# Refining a Minibinder Against a Ferredoxin, Step by Step

The target is a ferredoxin from Enterococcaceae, a member of a family of small iron-sulfur proteins that carry electrons. Its binding site poses a mixed chemical problem. Ile11, Ala12, Cys13, Leu15 and Pro61 offer a largely nonpolar surface. Beside it, Asp25, Asp28 and Asp29 carry negative charge, while Lys58 and Arg59 carry positive charge. A binder has to cover the first region and answer the charges of the others.

Every verdict on binding below comes from a computed score of a predicted interface; the structures are computed too, and nothing here is measured.

Target sequence: MKCEIIPDRCIACGLCQTIAPEIFDYTDDGLVLFVGEPEATHEFIPESQQDAVIQSAKRCPSHAILYQNS

The starting binder is a 94-residue helical minibinder. Helix 1 and helix 4 face the nonpolar surface, and the loop after helix 1 runs past Tyr26 and the acidic residues.

Starting binder sequence: SSEPSIKSLIELADIVMEAVKALKKLKPEVKNQVEEALDQAKDILKKAKTGAEAAKDLDKLEKKFDPKKQPMAVKVARVLKELAEKVAEIEAAS

Backbone model:
């Protein structure tokens, strides 16, 4: 699974970090980032985290989290 | 129930409000903007009879905020407006 984030769409809700804390964090402006790679816009998602990323994408009200199954 | 409605947008606004209040490292200015925009948007949604009415009033809310001083408030109002437009499309299709 490949995940893309679009921080400019983010409304600072933090739901993605709450649902998938090993994948997502947020800036002090509340914009989504990838844990460990805060400047990346794309990451490969390990199998153990794929369900959490899917739920984060579904729950994101501004569609700032996109994913593709590989 | 599985489709977006005005009620589901009110519930979303409540969920986002609770989530933003729990963020520990969020700048107070950003938090205040999100909270202000959500409070006013929720009042609009509670008074609206249709998604189209909600979208019209949320457009006014978006334009009320100064995008230079309150950029996150503008974005919150815009996102809820776009969701209300989706509700209006579903209502028109039924």
């Amino acid at each position: 699974m490949k995940c893309e984030i679009i921080p400019d769409r983010c409304i600072a809700c933090g739901l993605c970090q709450t649902i998938a804390p090993e994948i997502f964090d947020y800036t002090d402006d509340g914009l989504v980032l990838f844990v460990g790679e805060p400047e990346a816009t794309h990451e490969f998602i390990p199998e153990s985290q794929q369900d959490a990323v899917i739920q984060s994408a579904k729950r994101c009200p501004s569609h700032a989290i996109l994913y593709q199954n590989s | 129930s599985s489709e977006p409605s005005i009620k589901s947008l009110i519930e979303l606004a409540d969920i986002v409000m609770e989530a933003v209040k729990a963020l520990k490292k969020l700048k107070p200015e950003v938090k205040n903007q999100v909270e202000e925009a959500l409070d006013q948007a929720k009042d609009i949604l509670k008074k609206a009879k249709t998604g189209a009415e909600a979208a019209k009033d949320l457009d006014k809310l978006e334009k009320k905020f100064d995008p230079k001083k309150q950029p996150m408030a503008v974005k919150v109002a815009r996102v809820l407006k776009e969701l209300a437009e989706k509700v209006a499309e579903i209502e028109a299709a039924s």

Each step applies one or more swaps to the reference, meaning the best design so far.

## Step 1: L23V, L26I, A77V, V79I

In the binder's loop, Leu23 rests on the target's Gly14 and Tyr26, and Leu26 on Asp29. On helix 4, Val79 covers the target's Ile11 and Ser62, while Ala77 touches nothing. L23V, L26I, A77V and V79I change all four together.

The variant is predicted to bind worse, so the reference stays. Val23 keeps Tyr26 but loses Gly14, and the neighboring Lys25 loses its contacts with Asp25 and Tyr26. Valine is smaller than leucine, which may leave the loop less well anchored.

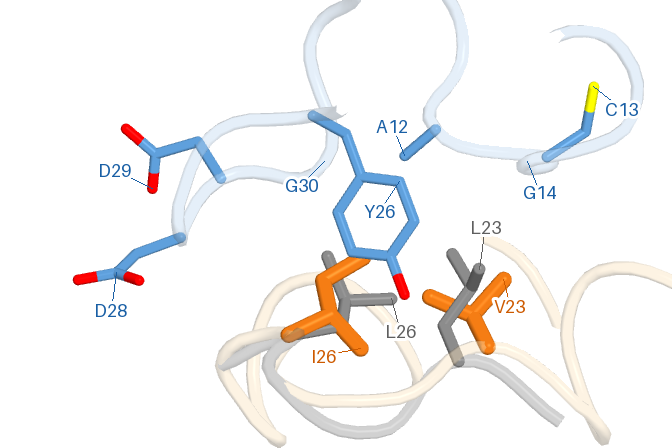
Close-up of L26I and L23V, with old side chains gray, new ones orange, and the target's Ala12, Cys13, Gly14, Tyr26, Asp28, Asp29 and Gly30 blue. Each close-up shows one of several predicted models, with close polar atoms joined by dashes; the text goes by what most predictions agree on, which may be fewer bonds.

## Step 2: L12M, V79Y

On helix 1, the binder's Leu12 sits against the target's Pro61. L12M exchanges it for another nonpolar side chain, and V79Y puts an aromatic ring where Val79 meets Ile11 and Ser62.

This pair ranks lower, and the reference is unchanged. Yet Met12 still covers Pro61, and Tyr79 even adds Pro61 contact and a hydrogen bond to its backbone. The contacts do not explain the drop.

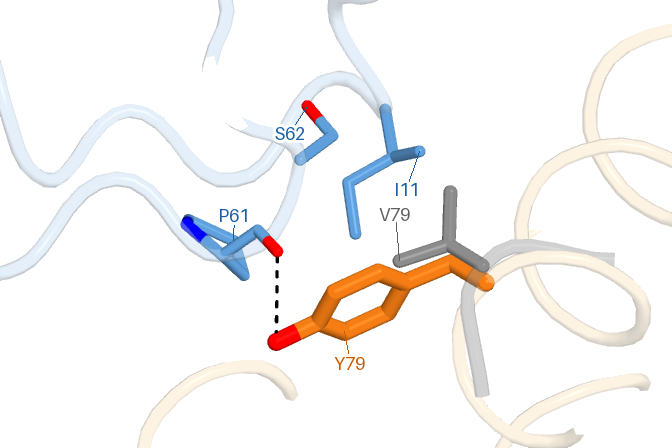
Close-up of V79Y beside the target's Ile11, Pro61 and Ser62.

## Step 3: L23F, V34P, V79L, V87I

L23F enlarges the loop residue at Gly14 and Tyr26, and V79L alters the helix 4 contact with Ile11 and Ser62. V34P changes a helix 2 residue that only grazes the target's Ile11 and Ala12. V87I lies on helix 4, away from the target.

Predicted affinity falls sharply, and the reference holds. The model finds no dependable placement for this variant, so its contacts cannot be read. Proline tends to disrupt helices, making V34P a plausible contributor, though four swaps are mixed here.

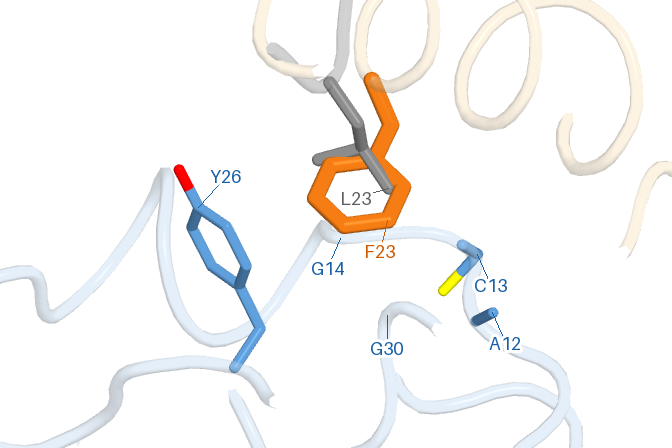
Close-up of L23F near the target's Ala12, Cys13, Gly14, Tyr26 and Gly30.

## Step 4: L23M, L83N

L23M tries a long, flexible side chain against Gly14 and Tyr26. L83N places a polar amide near the end of helix 4, where the binder's Leu83 only grazes the target's Pro61.

The variant is predicted to bind better, and both swaps enter the reference. Met23 now reaches Ala12 and Cys13 as well as Gly14 and Tyr26, while Asn83 hydrogen-bonds to the backbone of Pro61. Methionine's length and asparagine's polarity plausibly suit these spots, but their shares cannot be separated.

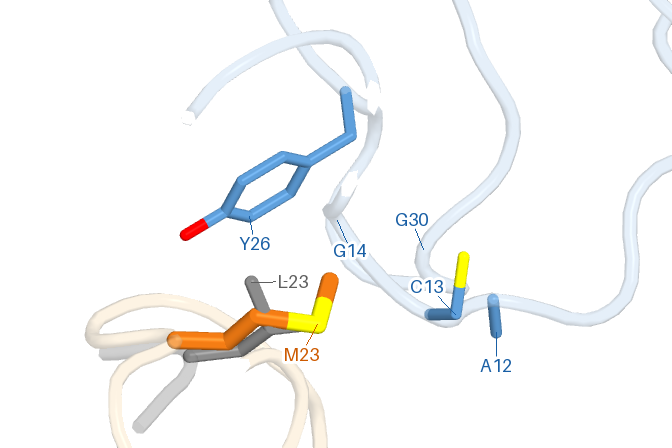
Close-up of L23M near the target's Ala12, Cys13, Gly14, Tyr26 and Gly30.

## Step 5: I15K, V79T

The binder's Ile15, on helix 1, lies against the target's Leu15. I15K replaces it with a positive charge, and V79T makes the residue facing Ile11, Pro61 and Ser62 more polar.

The pair is predicted to weaken binding, and the reference stays put. Thr79 keeps its neighbors, but Lys15 has no steady partner, and nearby Ala19 and Val20 lose their contacts with Leu15 and Cys13. A charged side chain is probably a poor substitute beside nonpolar Leu15.

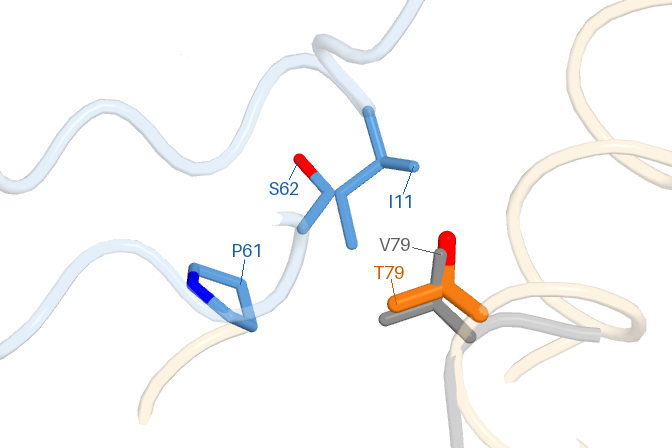
Close-up of V79T beside the target's Ile11, Pro61 and Ser62.

## Step 6: P4K, I15D, E18V, A19T

I15D puts a negative charge where the binder's Ile15 meets the target's Leu15. A19T adds a hydroxyl to another helix 1 residue resting on Leu15. P4K and E18V change residues that touch nothing on the target.

Together they are expected to enhance affinity, and all four join the reference. Asp15 forms a salt bridge with the target's Arg59, and Thr19 hydrogen-bonds to the backbone of Cys13, although Val20 and Met23 lose contact with Cys13. Opposite charges at Asp15 and Arg59 offer a likely reason, not an isolated one.

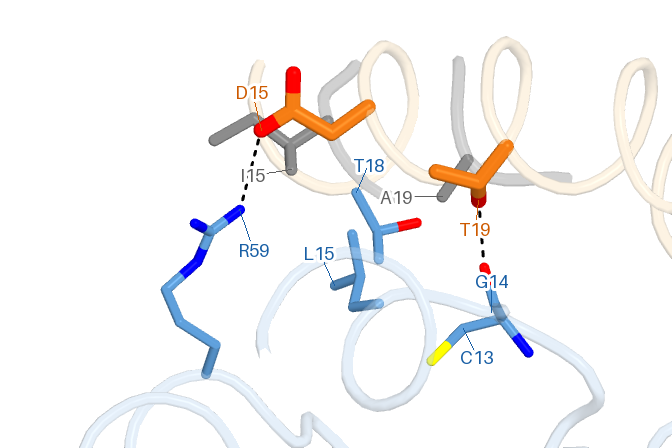
Close-up of A19T and I15D near the target's Cys13, Gly14, Leu15, Thr18 and Arg59.

## Step 7: V16I, M17L

V16I enlarges a helix 1 residue that covers the target's Cys13. Its neighbor in M17L has no target contact.

The variant ranks higher, and both swaps are kept. Ile16 still covers Cys13 and now reaches Leu15, while Leu17 remains clear of the target. The extra nonpolar bulk at position 16 may help.

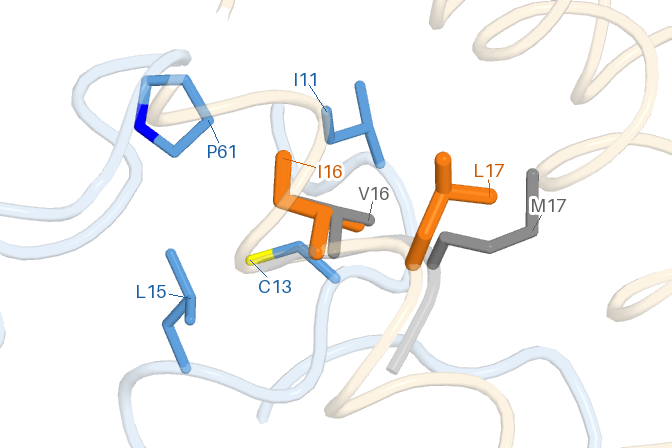
Close-up of V16I and M17L near the target's Ile11, Cys13, Leu15 and Pro61.

## Step 8: L12F, K24L, K25R, M72V

L12F enlarges the residue on Pro61, and M72V shortens a helix 4 residue covering the target's Ile11 and Ala12. In the loop, K24L alters a residue whose own backbone hydrogen-bonds to Tyr26. K25R retains the positive charge that pairs with Asp25.

Predicted affinity falls a long way, so none is adopted. Arg25 preserves every contact of Lys25, and Phe12 adds Leu15, but Leu24 only grazes Tyr26 and Val72 touches nothing steadily. Valine is shorter than methionine, which may explain that last loss.

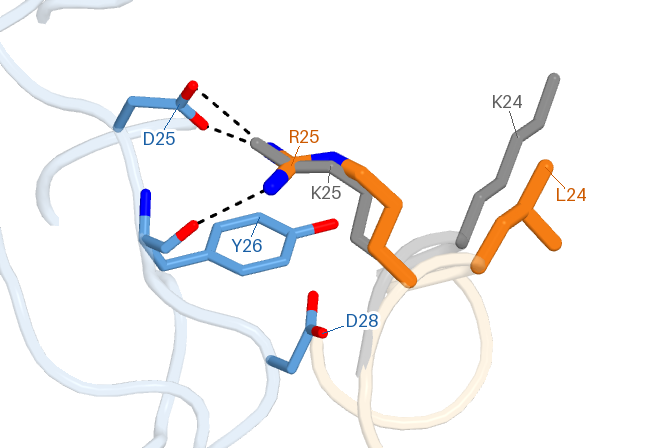
Close-up of K25R and K24L near the target's Asp25, Tyr26 and Asp28.

## Step 9: I16K, K75L, V79Y, N83Y

I16K brings charge to the contact with Cys13 and Leu15. K75L removes a helix 4 lysine that hydrogen-bonds to the backbone of the target's Asp8 and Cys10 and covers Ile11. V79Y and N83Y put aromatic rings near Pro61, the second replacing the asparagine that hydrogen-bonds to its backbone.

The set is predicted to bind much worse, and the reference survives intact. No trustworthy placement emerges, so new contacts are unknown. A charge at nonpolar position 16 is one possible cause among four.

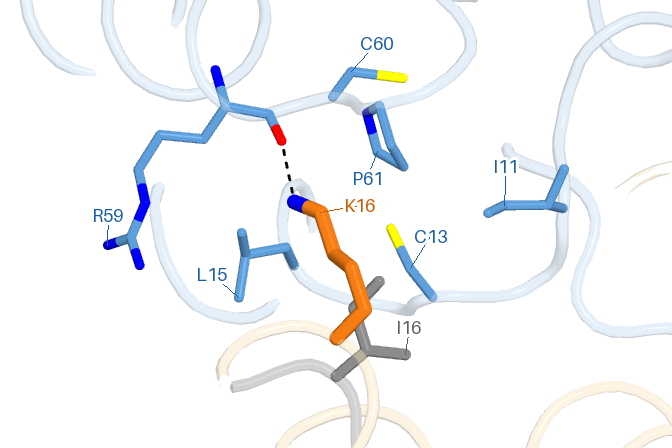
Close-up of I16K near the target's Ile11, Cys13, Leu15, Arg59, Cys60 and Pro61.

## Step 10: L26I, V79L

L26I reshapes the loop residue on Asp29, and V79L lengthens the one covering Ile11, Pro61 and Ser62.

The outcome is a lower rank, with no change to the reference. Ile26 adds Gly30, but Leu79 keeps only Pro61. Elsewhere, the Asp15 salt bridge with Arg59 and the Lys25 hydrogen bond to Tyr26 disappear. Those polar losses may outweigh new contacts from Ile16 to Pro61 and Met23 to Cys13.

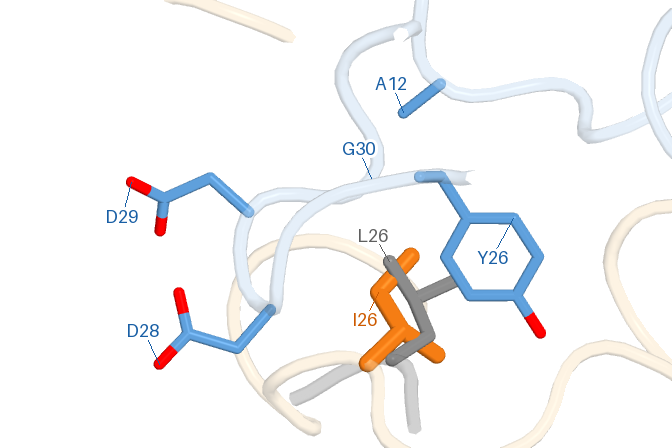
Close-up of L26I near the target's Ala12, Tyr26, Asp28, Asp29 and Gly30.

## Step 11: E3I, A13L, L38V, K86D

None of these binder residues touches the target: E3I is in a loop, A13L on helix 1, L38V on helix 2 and K86D on helix 4.

The combination is predicted to strengthen binding, and all four swaps pass into the reference. The new residues make no steady target contact either, and Met23 even loses Ala12. The contacts therefore offer no explanation.

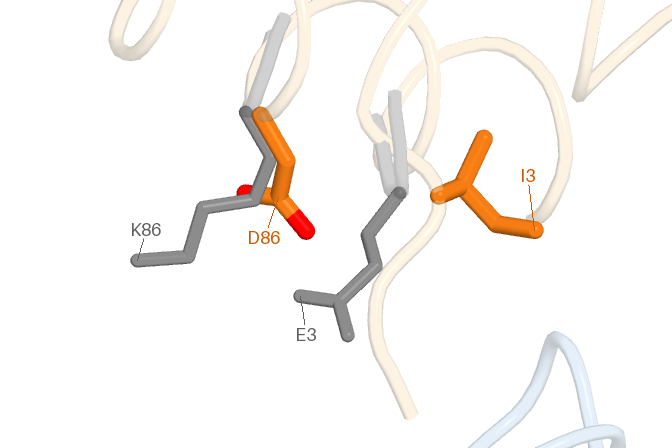
Close-up of E3I and K86D, with no target residue close enough to be drawn.

## Step 12: S1A, M23F, L26M, V30W

S1A trims a residue that grazes the target's Lys58 and His63. M23F replaces the methionine on Gly14 and Tyr26, L26M the leucine on Asp29, and V30W the helix 2 valine also on Asp29.

Affinity is expected to drop heavily, leaving the reference as it was. Phe23 keeps its neighbors, but Met26 shifts to Ala12, Trp30 only grazes Asp29, and the loop lysines lose contacts with Tyr26. Tryptophan's bulk may fit poorly here, though no swap is isolated.

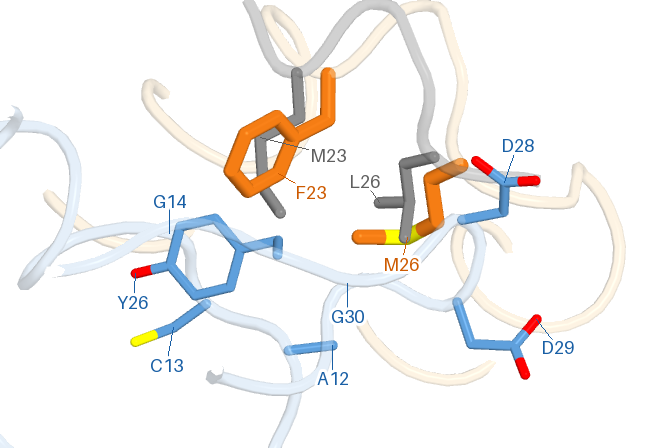
Close-up of M23F and L26M near the target's Ala12, Cys13, Gly14, Tyr26, Asp28, Asp29 and Gly30.

## Step 13: K24Q, K25H, K75L, V76W

K24Q and K25H alter the loop lysines at Tyr26 and Asp25. On helix 4, K75L removes the hydrogen bonds to the backbone of Asp8 and Cys10, and V76W enlarges a valine on Ile11.

This variant ranks far lower and is set aside. Trp76 gains Cys13 and a hydrogen bond to the backbone of Ile11, but Leu75 keeps only Ile11, and His25 loses the Asp25 salt bridge. Leucine's side chain cannot hydrogen-bond, a probable part of the loss.

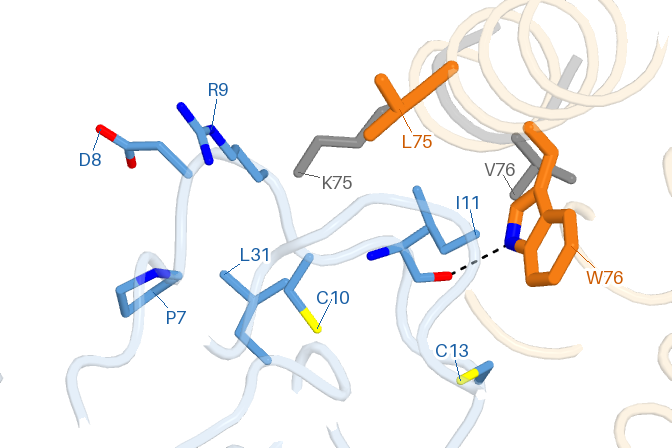
Close-up of K75L and V76W near the target's Pro7, Asp8, Arg9, Cys10, Ile11, Cys13 and Leu31.

## Step 14: D15I, T19A, M23V, N83L

D15I removes the partner of Arg59, and T19A trims a residue now resting on Gly14 and Leu15. M23V shortens the loop contact with Gly14 and Tyr26, and N83L replaces the hydrogen-bonding asparagine at Pro61.

The model predicts much weaker binding, and the reference stands. Ile15 merely grazes Leu15 and Arg59, Ala19 loses Leu15, Val23 loses Gly14, and Leu83 only brushes Pro61. Isoleucine has no charge to pair with Arg59, a likely contributor among four.

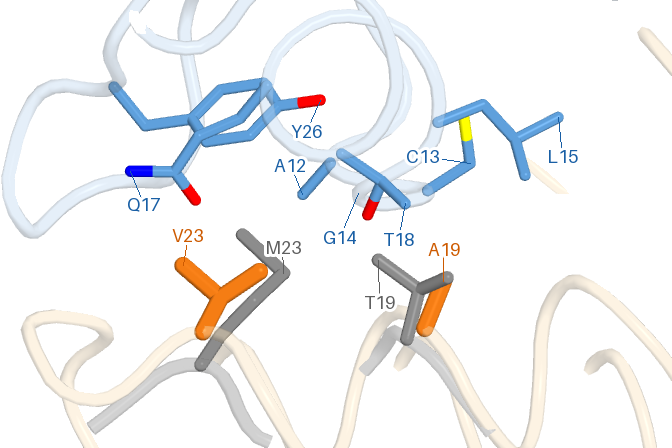
Close-up of T19A and M23V near the target's Ala12, Cys13, Gly14, Leu15, Gln17, Thr18 and Tyr26.

## Step 15: T19S, N83L

T19S keeps a hydroxyl beside Gly14 and Leu15 in a smaller side chain. N83L again replaces the asparagine bonded to the backbone of Pro61.

Predicted affinity is about the same, and the reference is retained. Ser19 hydrogen-bonds to Thr18 and to the backbone of Cys13, Gly14 and Leu15, while Leu83 covers Pro61 without a hydrogen bond. Serine's polar contacts may offset losses elsewhere, including Leu12's contact with Pro61.

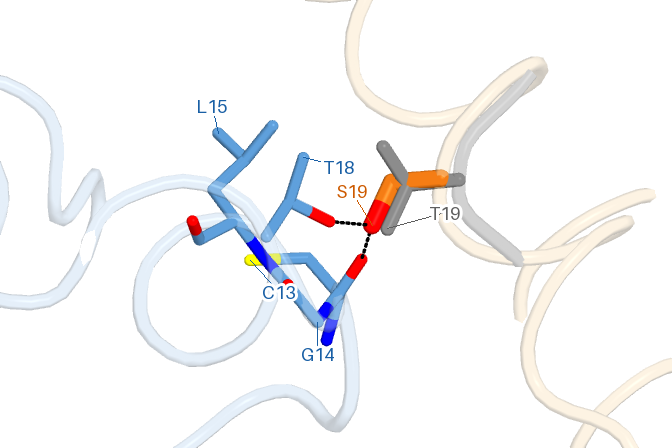
Close-up of T19S near the target's Cys13, Gly14, Leu15 and Thr18.

## Step 16: V20A, K25L

V20A trims the helix 1 residue covering Cys13. K25L removes the charge that pairs with Asp25, along with a hydrogen bond to the backbone of Tyr26.

The pair is predicted to bind worse, and neither swap is carried forward. Ala20 only grazes Cys13, and Leu25 only grazes Tyr26 and Asp28. Leucine cannot answer the charge of Asp25, a likely cost.

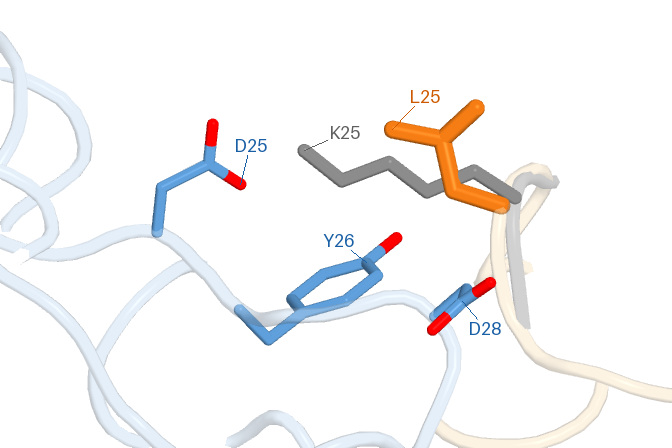
Close-up of K25L near the target's Asp25, Tyr26 and Asp28.

## Step 17: L26V, V79Q

L26V shortens the loop residue on Asp29, and V79Q brings a polar amide to Ile11, Pro61 and Ser62.

The ranking barely moves, so the reference remains. Val26 shifts to Tyr26 and Gly30, and Gln79 adds a hydrogen bond to the backbone of Pro61. Lys25, however, loses its contacts with Asp25 and Tyr26. Gains and losses may roughly cancel.

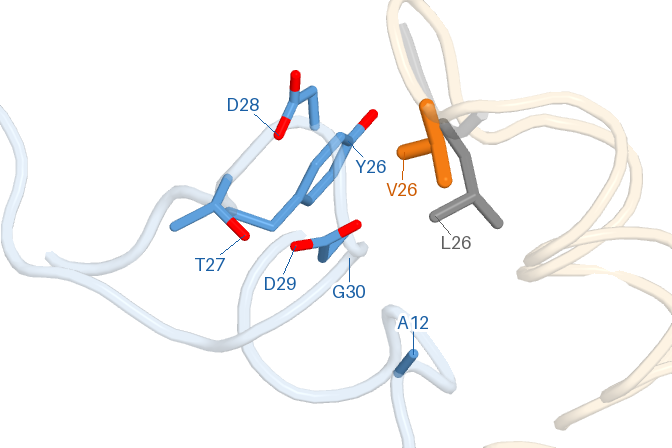
Close-up of L26V near the target's Ala12, Tyr26, Thr27, Asp28, Asp29 and Gly30.

## Step 18: K7E, I16V, M23T, N83T

K7E sits on helix 1 without target contact. I16V trims the residue on Cys13 and Leu15, M23T the one on Gly14 and Tyr26, and N83T replaces the asparagine at Pro61.

Predicted affinity falls steeply, and the reference is kept. Val16 holds both neighbors, but Thr23 has no steady contact and Thr83 only grazes Pro61. Threonine is shorter and more polar than methionine, perhaps too much so for position 23.

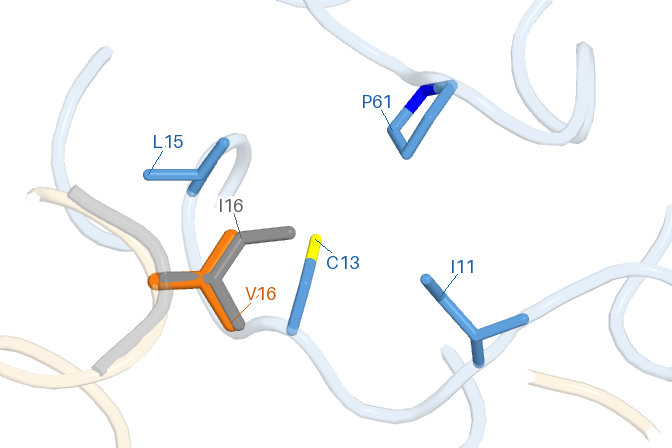
Close-up of I16V near the target's Ile11, Cys13, Leu15 and Pro61.

## Step 19: I16P, K75E

I16P places a proline within helix 1, at the contact with Cys13 and Leu15. K75E reverses the charge of the lysine that bonds to the backbone of Asp8 and Cys10 and covers Arg9 and Ile11.

The variant is predicted to bind far worse and is not adopted. It has no reliable modelled placement, so no new contacts can be described. Proline's tendency to break helices is a reasonable suspect, but the charge reversal is not separated from it.

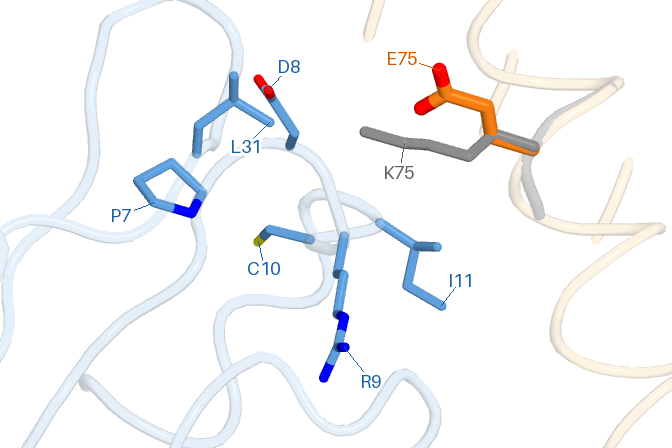
Close-up of K75E, laid onto the earlier design's pose, near the target's Pro7, Asp8, Arg9, Cys10, Ile11 and Leu31.

## The final design

The best design is the reference set at step 11. It is predicted to bind far better than the start, with a confidently modelled interface.

Final binder sequence: SSIKSIKSLIELLDDILVTVKAMKKLKPEVKNQVEEAVDQAKDILKKAKTGAEAAKDLDKLEKKFDPKKQPMAVKVARVLKENAEDVAEIEAAS

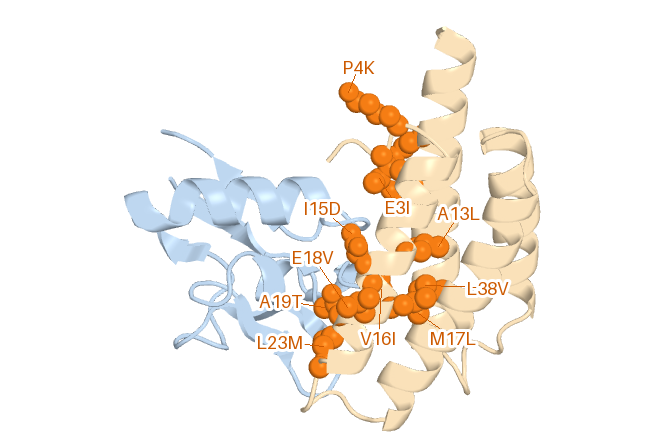
The whole final complex, with the target pale blue, the binder pale orange, and side chains that differ from the start as orange spheres.

## What this target wants from a binder

The predictions favor a nonpolar core edged with well-placed polar groups. On helix 1, Leu12, Ile16 and Val20 cover Pro61, Cys13 and Leu15; lysine or proline at 16 appears only in variants that fall far. Position 15 favors aspartate, facing Arg59, over isoleucine or lysine. Position 19 seems to suit a small hydroxyl side chain, with threonine and serine ranking alike in company.

In the loop, position 23 favors methionine: leucine gives way to it, and valine, phenylalanine and threonine appear only in lower-ranked sets. Lys25 and Lys27 answer the acidic residues, though step 17 holds its rank without Lys25's contacts. Position 26 tolerates valine in that same step.

On helix 4, Met72 and Val76 cover Ile11, and Lys75 reaches the backbone of Asp8 and Cys10; every set that replaces Lys75 falls far. Position 79 accepts valine or, in one pairing, glutamine. Asn83 suits the backbone of Pro61, yet leucine there can hold level beside Ser19.

What to avoid, on these predictions, is charge against the nonpolar core, proline within helices, and oversized rings at Val30 or Val76. Most swaps came in groups, so these are leanings to test, and step 11 is a reminder that residues away from the interface can matter too.